# Nanobody substitutions against a RelE/ParE family toxin

The target was a type II toxin-antitoxin system RelE/ParE family toxin from unclassified Adlercreutzia.

Target sequence: MRPREVLLLDDAIADLRDIRQHIYEVSRSRTVADKYLKRLRYGLRHLDYTAEACPRYRREDGGETPYRFTPLGHYIAFFIVEDDVVKVDRILHSRRDFGRALGGSGLGYN

Starting nanobody, numbered sequentially rather than by an antibody scheme: QVQLVESGGGLVQAGGSLRLSCAASRRPVQFGSMAWFRQAPGKEREFVAKIDALDGSTTYGDSVKGRFTISRDNAEYLVYLQMDSLKPEDTAVYYCAADDDYGPGDEPEDYDYWGQGTQVTVSS

Here is the predicted structure of the unmutated complex.
């Protein structure tokens, strides 16, 4: 089995930027913020082999979505698996309302 | 496999300008950081410039600040180094570097991926 390329979509990059800023504001340390993001990036790289084994995300009404998800510490990565690539769309805090947060992302939902 | 290839080096007179390019096998935004380093004969590699993948912010070494500009074109898989007001002291092999991780990125040890280098020679 060949690994898939793991690509961060624009919304996921923005999510990582926001997470880094938040950790910096709480810790007042660039080193702490960068180290935290290194752990998140490490977890995302493992999707190269594991993405198809991750659970599918379903809306609260049971409706299907194109997303699978995996926990990354206090955050959840939402991604779509394609033939040769894993497209990471969002990285959201585990306490967020995922239905609302994902409704308008790259797939046209609100 | 990550590949980085520098181009645009050459001979230029003091006070002149030169633009280096780094072609990458990924769009620059997909790395954690990308940077330029340089090495003059008999010296250690010196940090020149870095661009942050998340916010596009730039950092420069003290000796080039105000004269050099790093930029990127994610659609074309390129990172640039615009070098203005060149001095003989800028003579060096210039290297493009990249890493998967986020960090300060001003030390050679912070980078896993390197190009082969391109020679810049500034004559007086």
């Amino acid at each position: 089995m060949r690994p898939r390329e793991v690509l961060l979509l624009d919304d996921a990059i923005a999510d990582l930027r926001d997470i880094r800023q938040h950790i910096y504001e709480v810790s007042r340390s660039r080193t702490v913020a960068d180290k935290y993001l290194k752990r998140l990036r490490y977890g995302l790289r493992h999707l190269d082999y594991t993405a198809e084994a991750c659970p599918r995300y379903r809306r609260e009404d049971g409706g299907e979505t194109p997303y699978r998800f995996t926990p990354l510490g206090h955050y959840i990565a939402f991604f779509i698996v394609e033939d040769d690539v894993v497209k990471v769309d969002r990285i959201l805090h585990s306490r967020r309302d995922f239905g609302r947060a994902l409704g308008g992302s790259g797939l046209g939902y609100n | 496999q990550v590949q980085l290839v520098e181009s645009g080096g050459g001979l230029v007179q003091a006070g002149g300008s030169l633009r280096l390019s780094c072609a990458a096998s990924r769009r620059p935004v997909q790395f954690g950081s990308m940077a330029w380093f340089r090495q003059a004969p008999g010296k250690e590699r010196e940090f020149v410039a870095k661009i942050d993948a998340l916010d596009g912010s730039t950092t420069y070494g003290d000796s080039v600040k105000g004269r050099f500009t790093i930029s990127r074109d994610n659609a074309e898989y390129l990172v640039y180094l615009q070098m203005d007001s060149l001095k003989p002291e800028d003579t060096a092999v210039y290297y493009c570097a990249a890493d998967d991780d986020y960090g300060p990125g001003d030390e050679p040890e912070d980078y896993d991926y390197w190009g082969q280098g391109t020679q810049v020679t500034v004559s007086s």

Every structure here, and every gain, loss or lack of change in binding, was computed rather than measured.

## The binder's loops and the target's helices

Round 1 made V29N, A53G, E107D and D112A in the binder. V29, in CDR1, rested against target I13, while the other three had no lasting target contact. Predicted affinity rose, and the variant became the parent sequence. N29 still lay against I13 and the others stayed uninvolved, so the contacts did not explain the gain.

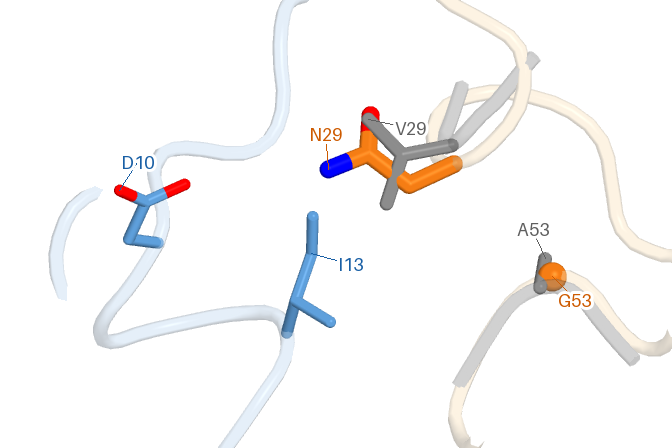
V29N and A53G with target D10 and I13, showing old side chains in gray, new ones in orange and target residues in blue. The close-ups each come from a single predicted structure, whose polar contacts are dashed; the description keeps to bonds found in a majority of the models.

Round 2 combined N29F, M34Y, L54I and D101S. N29 touched target I13, and M34 made no stable target contact. L54, in CDR2, lay against target L16, R17 and R20, while D101, in CDR3, formed a salt bridge with target K38. Predicted binding was much weaker, and the parent sequence was kept. The variant could not be placed reliably, though losing a charge pair may have contributed.

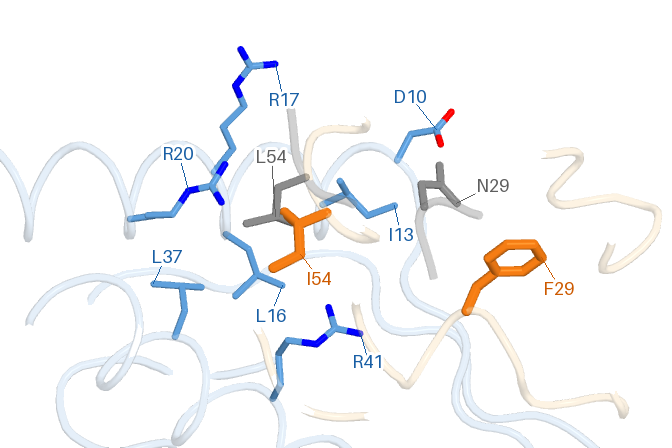
L54I and N29F with target residues including I13, L16, R17 and R20.

Round 3 tested F31R and D52V. F31 grazed target R41, and D52 formed a salt bridge with target R20. The pair was predicted to be severely damaging and was dropped. No dependable binding geometry emerged. Adding a positive charge and removing a negative one probably both suited this arginine-rich surface poorly.

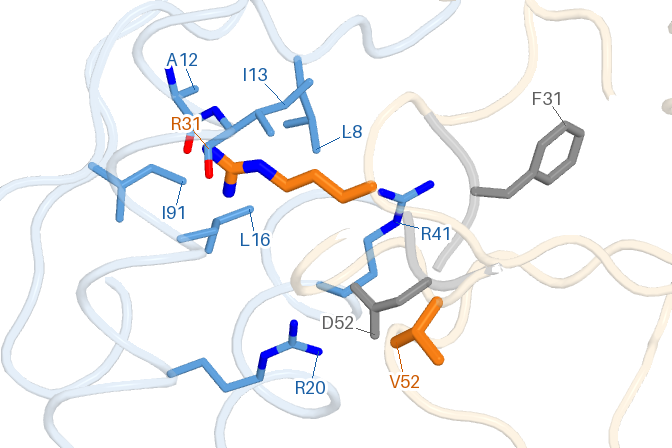
F31R and D52V laid onto the parent's pose, with target residues including R20 and R41.

Round 4 introduced D100E and D107S in CDR3. D100 leaned on target R45, whereas D107 had no persistent target contact. The modelled interaction got stronger, making this the new parent sequence. E100 kept the R45 contact and gained a salt bridge and a backbone hydrogen bond with target R41, while binder R27 picked up target Y109. Glutamate's extra methylene plausibly brought its charge within reach of R41, although D107S could also have mattered.

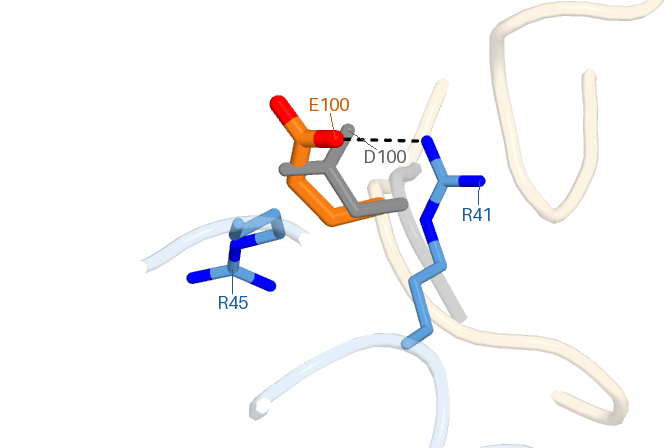
D100E with target R41 and R45.

## The patch around target L16, L37 and R41

Round 5 paired N29T with L54I. N29 touched target I13, and L54 covered target I13, L16, R17 and R20, with a backbone hydrogen bond to R17. Predicted affinity fell sharply, so the parent sequence stood. T29 only brushed I13, I54 no longer reached R20, and binder R27 lost target Y109. Both new side chains branch next to the backbone, which may have compromised their fit against the helix.

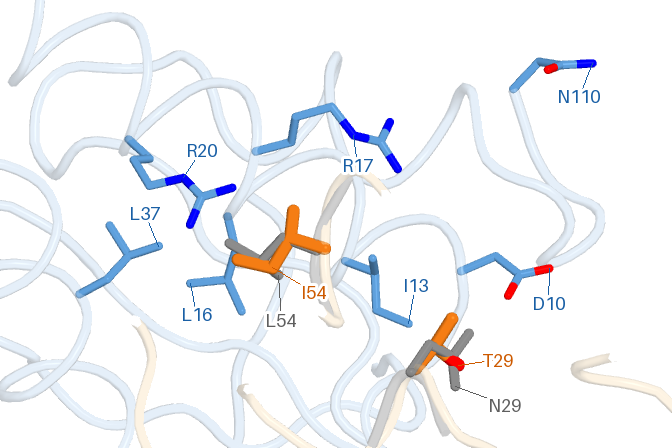
L54I and N29T with target residues including I13, L16, R17 and R20.

Round 6 brought Q30V, F31W, L54Y and G103Y. Q30 lay along the target strand at L7 and L8, hydrogen bonding to L8's backbone and, through its own backbone, to target R41. F31 and G103 skimmed target R41 and D34, respectively, and L54 sat against the helix from I13 to R20. The variant was expected to be a far weaker binder and was set aside. Its position on the target was uncertain. Valine cannot form glutamine's side-chain hydrogen bonds, and three larger aromatic residues may have crowded the interface.

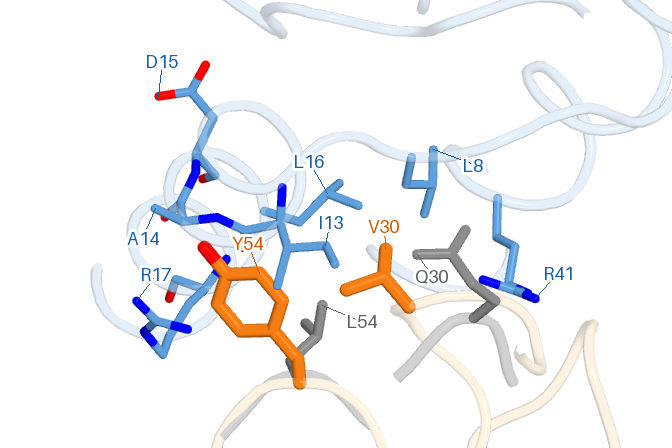
L54Y and Q30V laid onto the parent's pose, with target residues including L8, L16 and R17.

Round 7 made L54Y and Y102G. L54 held its usual helical patch, while Y102, in CDR3, rested on target L37 and R41 and hydrogen bonded to R41. This combination was predicted to be advantageous and became the parent sequence. Y54 contacted target L16, R17, R20 and L37 and hydrogen bonded to R41, while G102 made no lasting contact. Binder R26 was no longer close to the like-charged R41, although E100 lost its salt bridge there.

In effect, a CDR2 tyrosine had taken over the partners of a CDR3 tyrosine. Removing Y102 may have made room for Y54, room that round 6 had not provided, but neither substitution was tested alone.

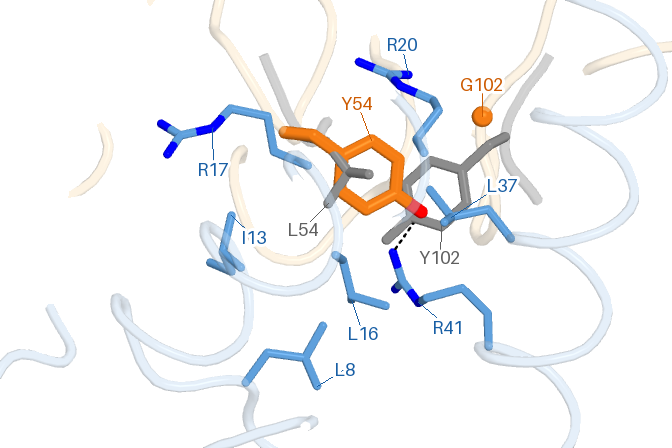
L54Y and Y102G with target residues including L16, R17, R20, L37 and R41.

Round 8 tried Y54F and P104N. Y54 spanned the patch and hydrogen bonded to target R41, while P104 was at the edge of target D34. The modelled interaction got much weaker, leaving the parent sequence unchanged. No reliable complex was obtained. Phenylalanine lacks tyrosine's hydrogen-bonding hydroxyl, but replacing proline could also have loosened CDR3.

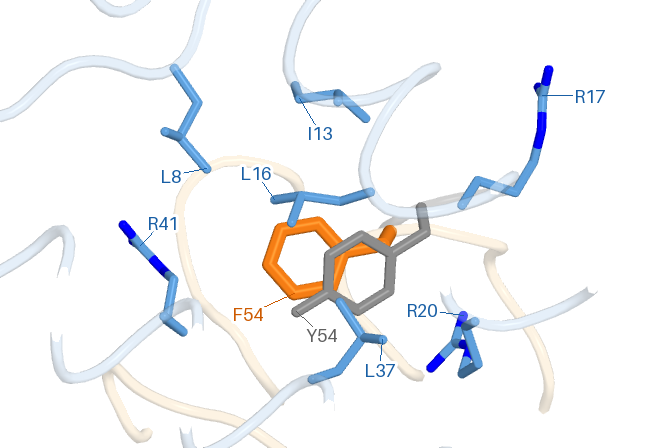
Y54F with target residues including L16, L37 and R41.

## The target's basic rim and the patch beside it

Round 9 combined D52V and E100L. D52 paired with target R20, and E100 lay against target R45 with a backbone hydrogen bond to R41. Predicted affinity dropped steeply, and neither substitution was kept. The binding mode was unresolved. Two greasy side chains had replaced two acids, presumably a poor match for the neighbouring arginines.

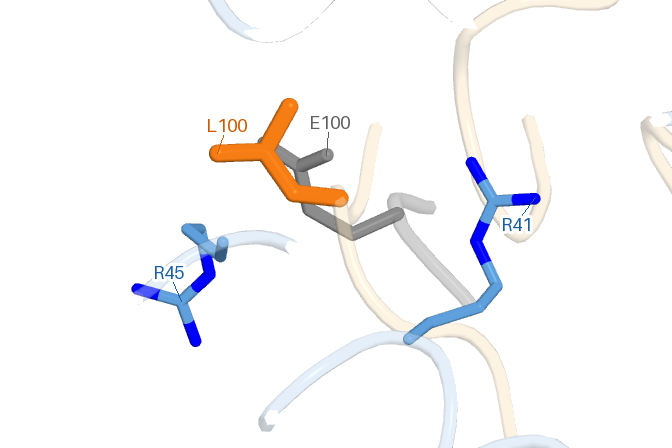
E100L with target R41 and R45.

Round 10 made Y54I and E100D. Y54 linked target L16, R17 and R20 with L37 and R41, while E100 touched R41 and R45. A far weaker binder was expected, so the parent sequence remained. D100 preserved E100's contacts, and binder F31 gained a backbone hydrogen bond to R41. I54 retained L16, R17 and L37 but lost R20 and the hydrogen bond to R41, making position 54 the likelier cause.

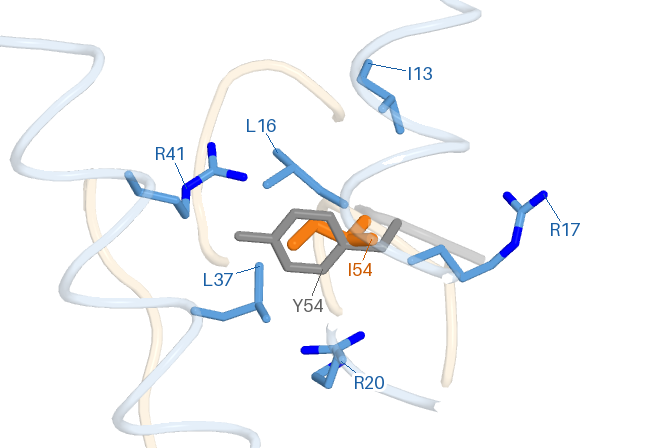
Y54I with target residues including L16, R17, R20, L37 and R41.

Round 11 introduced N29V, G32E, Y54W and G103N. N29 touched target I13 and Y54 occupied its patch, while G32 and G103 had marginal contact with target R41 and D34, respectively. The set was predicted to be highly damaging and was discarded. No trustworthy pose resulted. A bulkier ring and the loss of two flexible glycines could each have disturbed the fit.

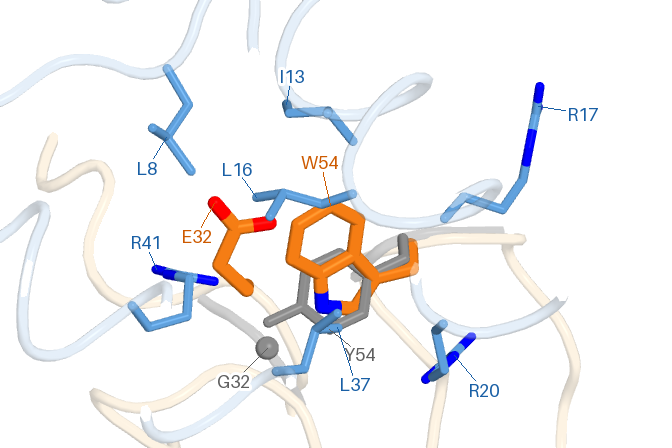
Y54W and G32E laid onto the parent's pose, with target residues including L16, L37 and R41.

Round 12 tested D55S and D101T. D55 touched target R17 and formed a salt bridge with R20, while D101 touched target K38 and now paired with R45. Predicted binding was much weaker, and the parent sequence was retained. The variant had no well-defined placement. Serine and threonine can hydrogen bond, but they probably could not make up for the missing charges.

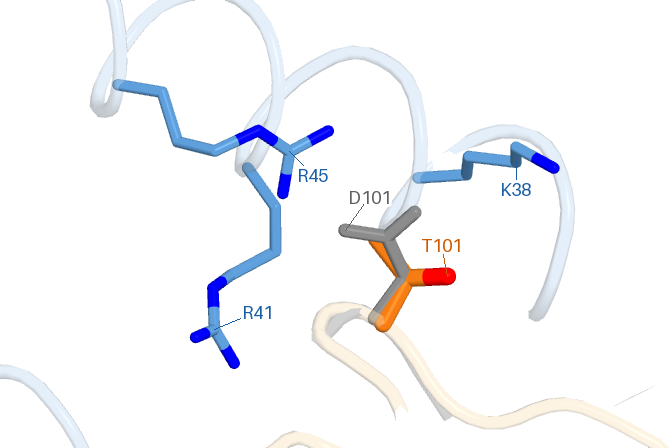
D101T laid onto the parent's pose, with target K38, R41 and R45.

Round 13 combined R27K, D52E, Y54W and D55S. R27 rested on target N110, D52 and D55 both paired with target R20, and Y54 covered the adjacent patch. The modelled interaction weakened greatly, and the variant was not carried forward. K27 lost contact, S55 only brushed R17 and R20, and E52 sat near the like-charged target D34. W54 touched L16, L37 and R41 without the hydrogen bond, and binder P104 gained target K35. Losing both salt bridges to R20 was probably costly, and here a longer acid did not keep its partner.

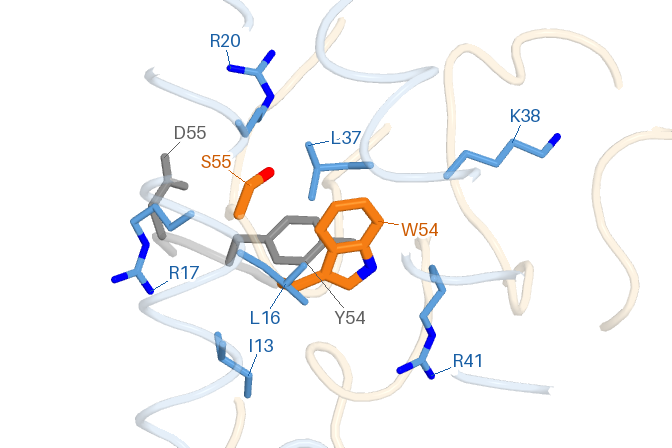
Y54W and D55S with target residues including L16, R17, R20, L37 and R41.

Round 14 paired F31A with Y54K. F31 lightly touched target R41, to which Y54 hydrogen bonded. Predicted affinity fell a long way, so the parent sequence stayed. The complex could not be modelled with confidence. Lysine would put a positive charge among target R17, R20 and R41, and alanine may have removed support within CDR1.

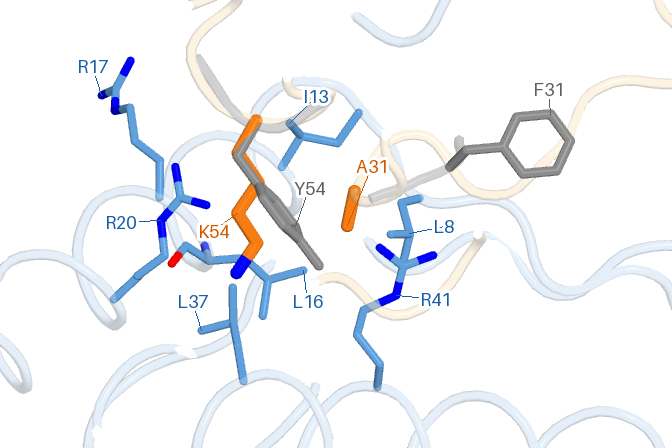
Y54K and F31A laid onto the parent's pose, with target residues including R17, R20 and R41.

## The target's strand and helices together

Round 15 made P28T, Q30L, Y54L and D101S. P28 had no stable target contact, Q30 hydrogen bonded to target L8's backbone, Y54 bridged the patch, and D101 engaged target K38 and R45. This variant was expected to be a much weaker binder and was dropped.

The pose shifted. T28 grazed target V6, L7 and R45, and L30 met target V6, L8, L44 and R45. Binder R27 paired with target E5, and N29 left I13 to hydrogen bond to L8's backbone. L54 reached neither L37 nor R41, and S101 formed no salt bridge. The new contacts along the strand apparently did not offset those lost on the helices.

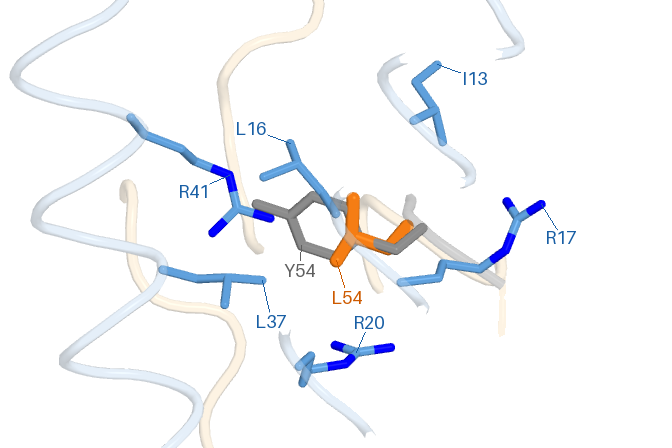
Y54L with target residues including L16, R17, R20, L37 and R41.

Round 16 restored four starting residues through N29V, Y54L, E100D and S107E. N29 touched target I13, Y54 covered its patch, E100 contacted target R41 and R45, and S107 had no steady partner. The reversions were predicted to be strongly damaging and were not kept. No credible placement was found. Unlike the starting design, this variant had tyrosine at neither 54 nor 102, which may have left target L37 and R41 poorly engaged.

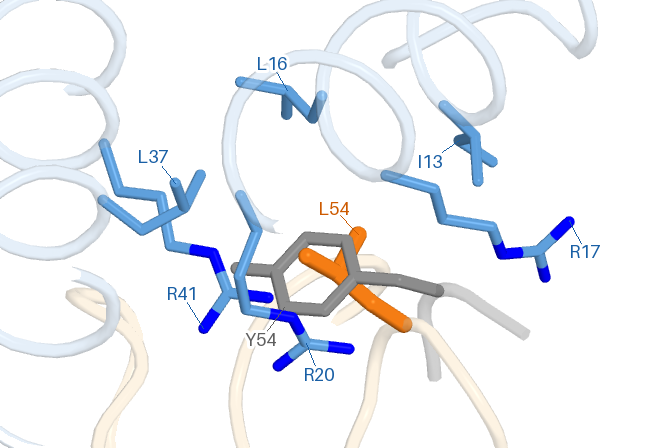
Y54L with target residues including L16, L37 and R41.

Round 17 tried N29S, F31Y, Y54V and D101G. N29 lay against target I13, F31 skimmed target R41, Y54 spanned the patch, and D101 engaged target K38 and R45. Predicted binding was far weaker, and the parent sequence was kept. In a shifted pose, S29 hydrogen bonded to target N110's backbone, Y31 still only grazed R41, V54 held just R17, and G101 scarcely reached K38. The smaller side chains probably gave up too much surface contact and charge pairing.

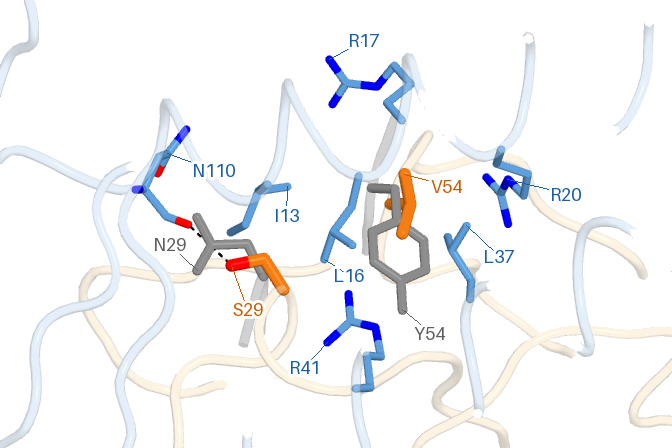
Y54V and N29S with target residues including I13, R17, L37 and N110.

## The whole interface

The best design came from round 7 and carried V29N, A53G, L54Y, D100E, Y102G, E107S and D112A. Its interface was modelled with confidence, and it was expected to be a far stronger binder than the starting nanobody.

Final sequence: QVQLVESGGGLVQAGGSLRLSCAASRRPNQFGSMAWFRQAPGKEREFVAKIDGYDGSTTYGDSVKGRFTISRDNAEYLVYLQMDSLKPEDTAVYYCAADEDGGPGDSPEDYAYWGQGTQVTVSS

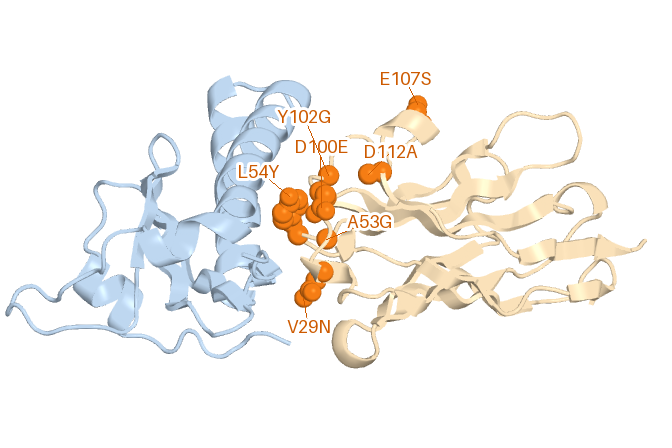
The final complex, with the target in pale blue, the binder in pale orange and side chains that differ from the start as orange spheres.

Because substitutions always came in groups, the preferences at single positions remain inferences. The predictions favored a tyrosine at binder position 54, alongside glycine at 102, with its ring against target L16, R17, R20 and L37 and a hydrogen bond to R41. Around it they favored acids facing the basic rim: D52 and D55 at target R20, E100 beside R41 and R45, and D101 at K38 and R45. In CDR1 they favored keeping Q30, whose amide could hydrogen bond to the target strand at L8, with N29 against target I13 and R27 against target N110.

The predictions argued against neutralizing those acids, lengthening D52, adding positive charge near the target's arginines, or crowding the interface with several large rings. Once Y102 was gone, every variant that replaced Y54, even with phenylalanine or tryptophan, had much weaker predicted binding.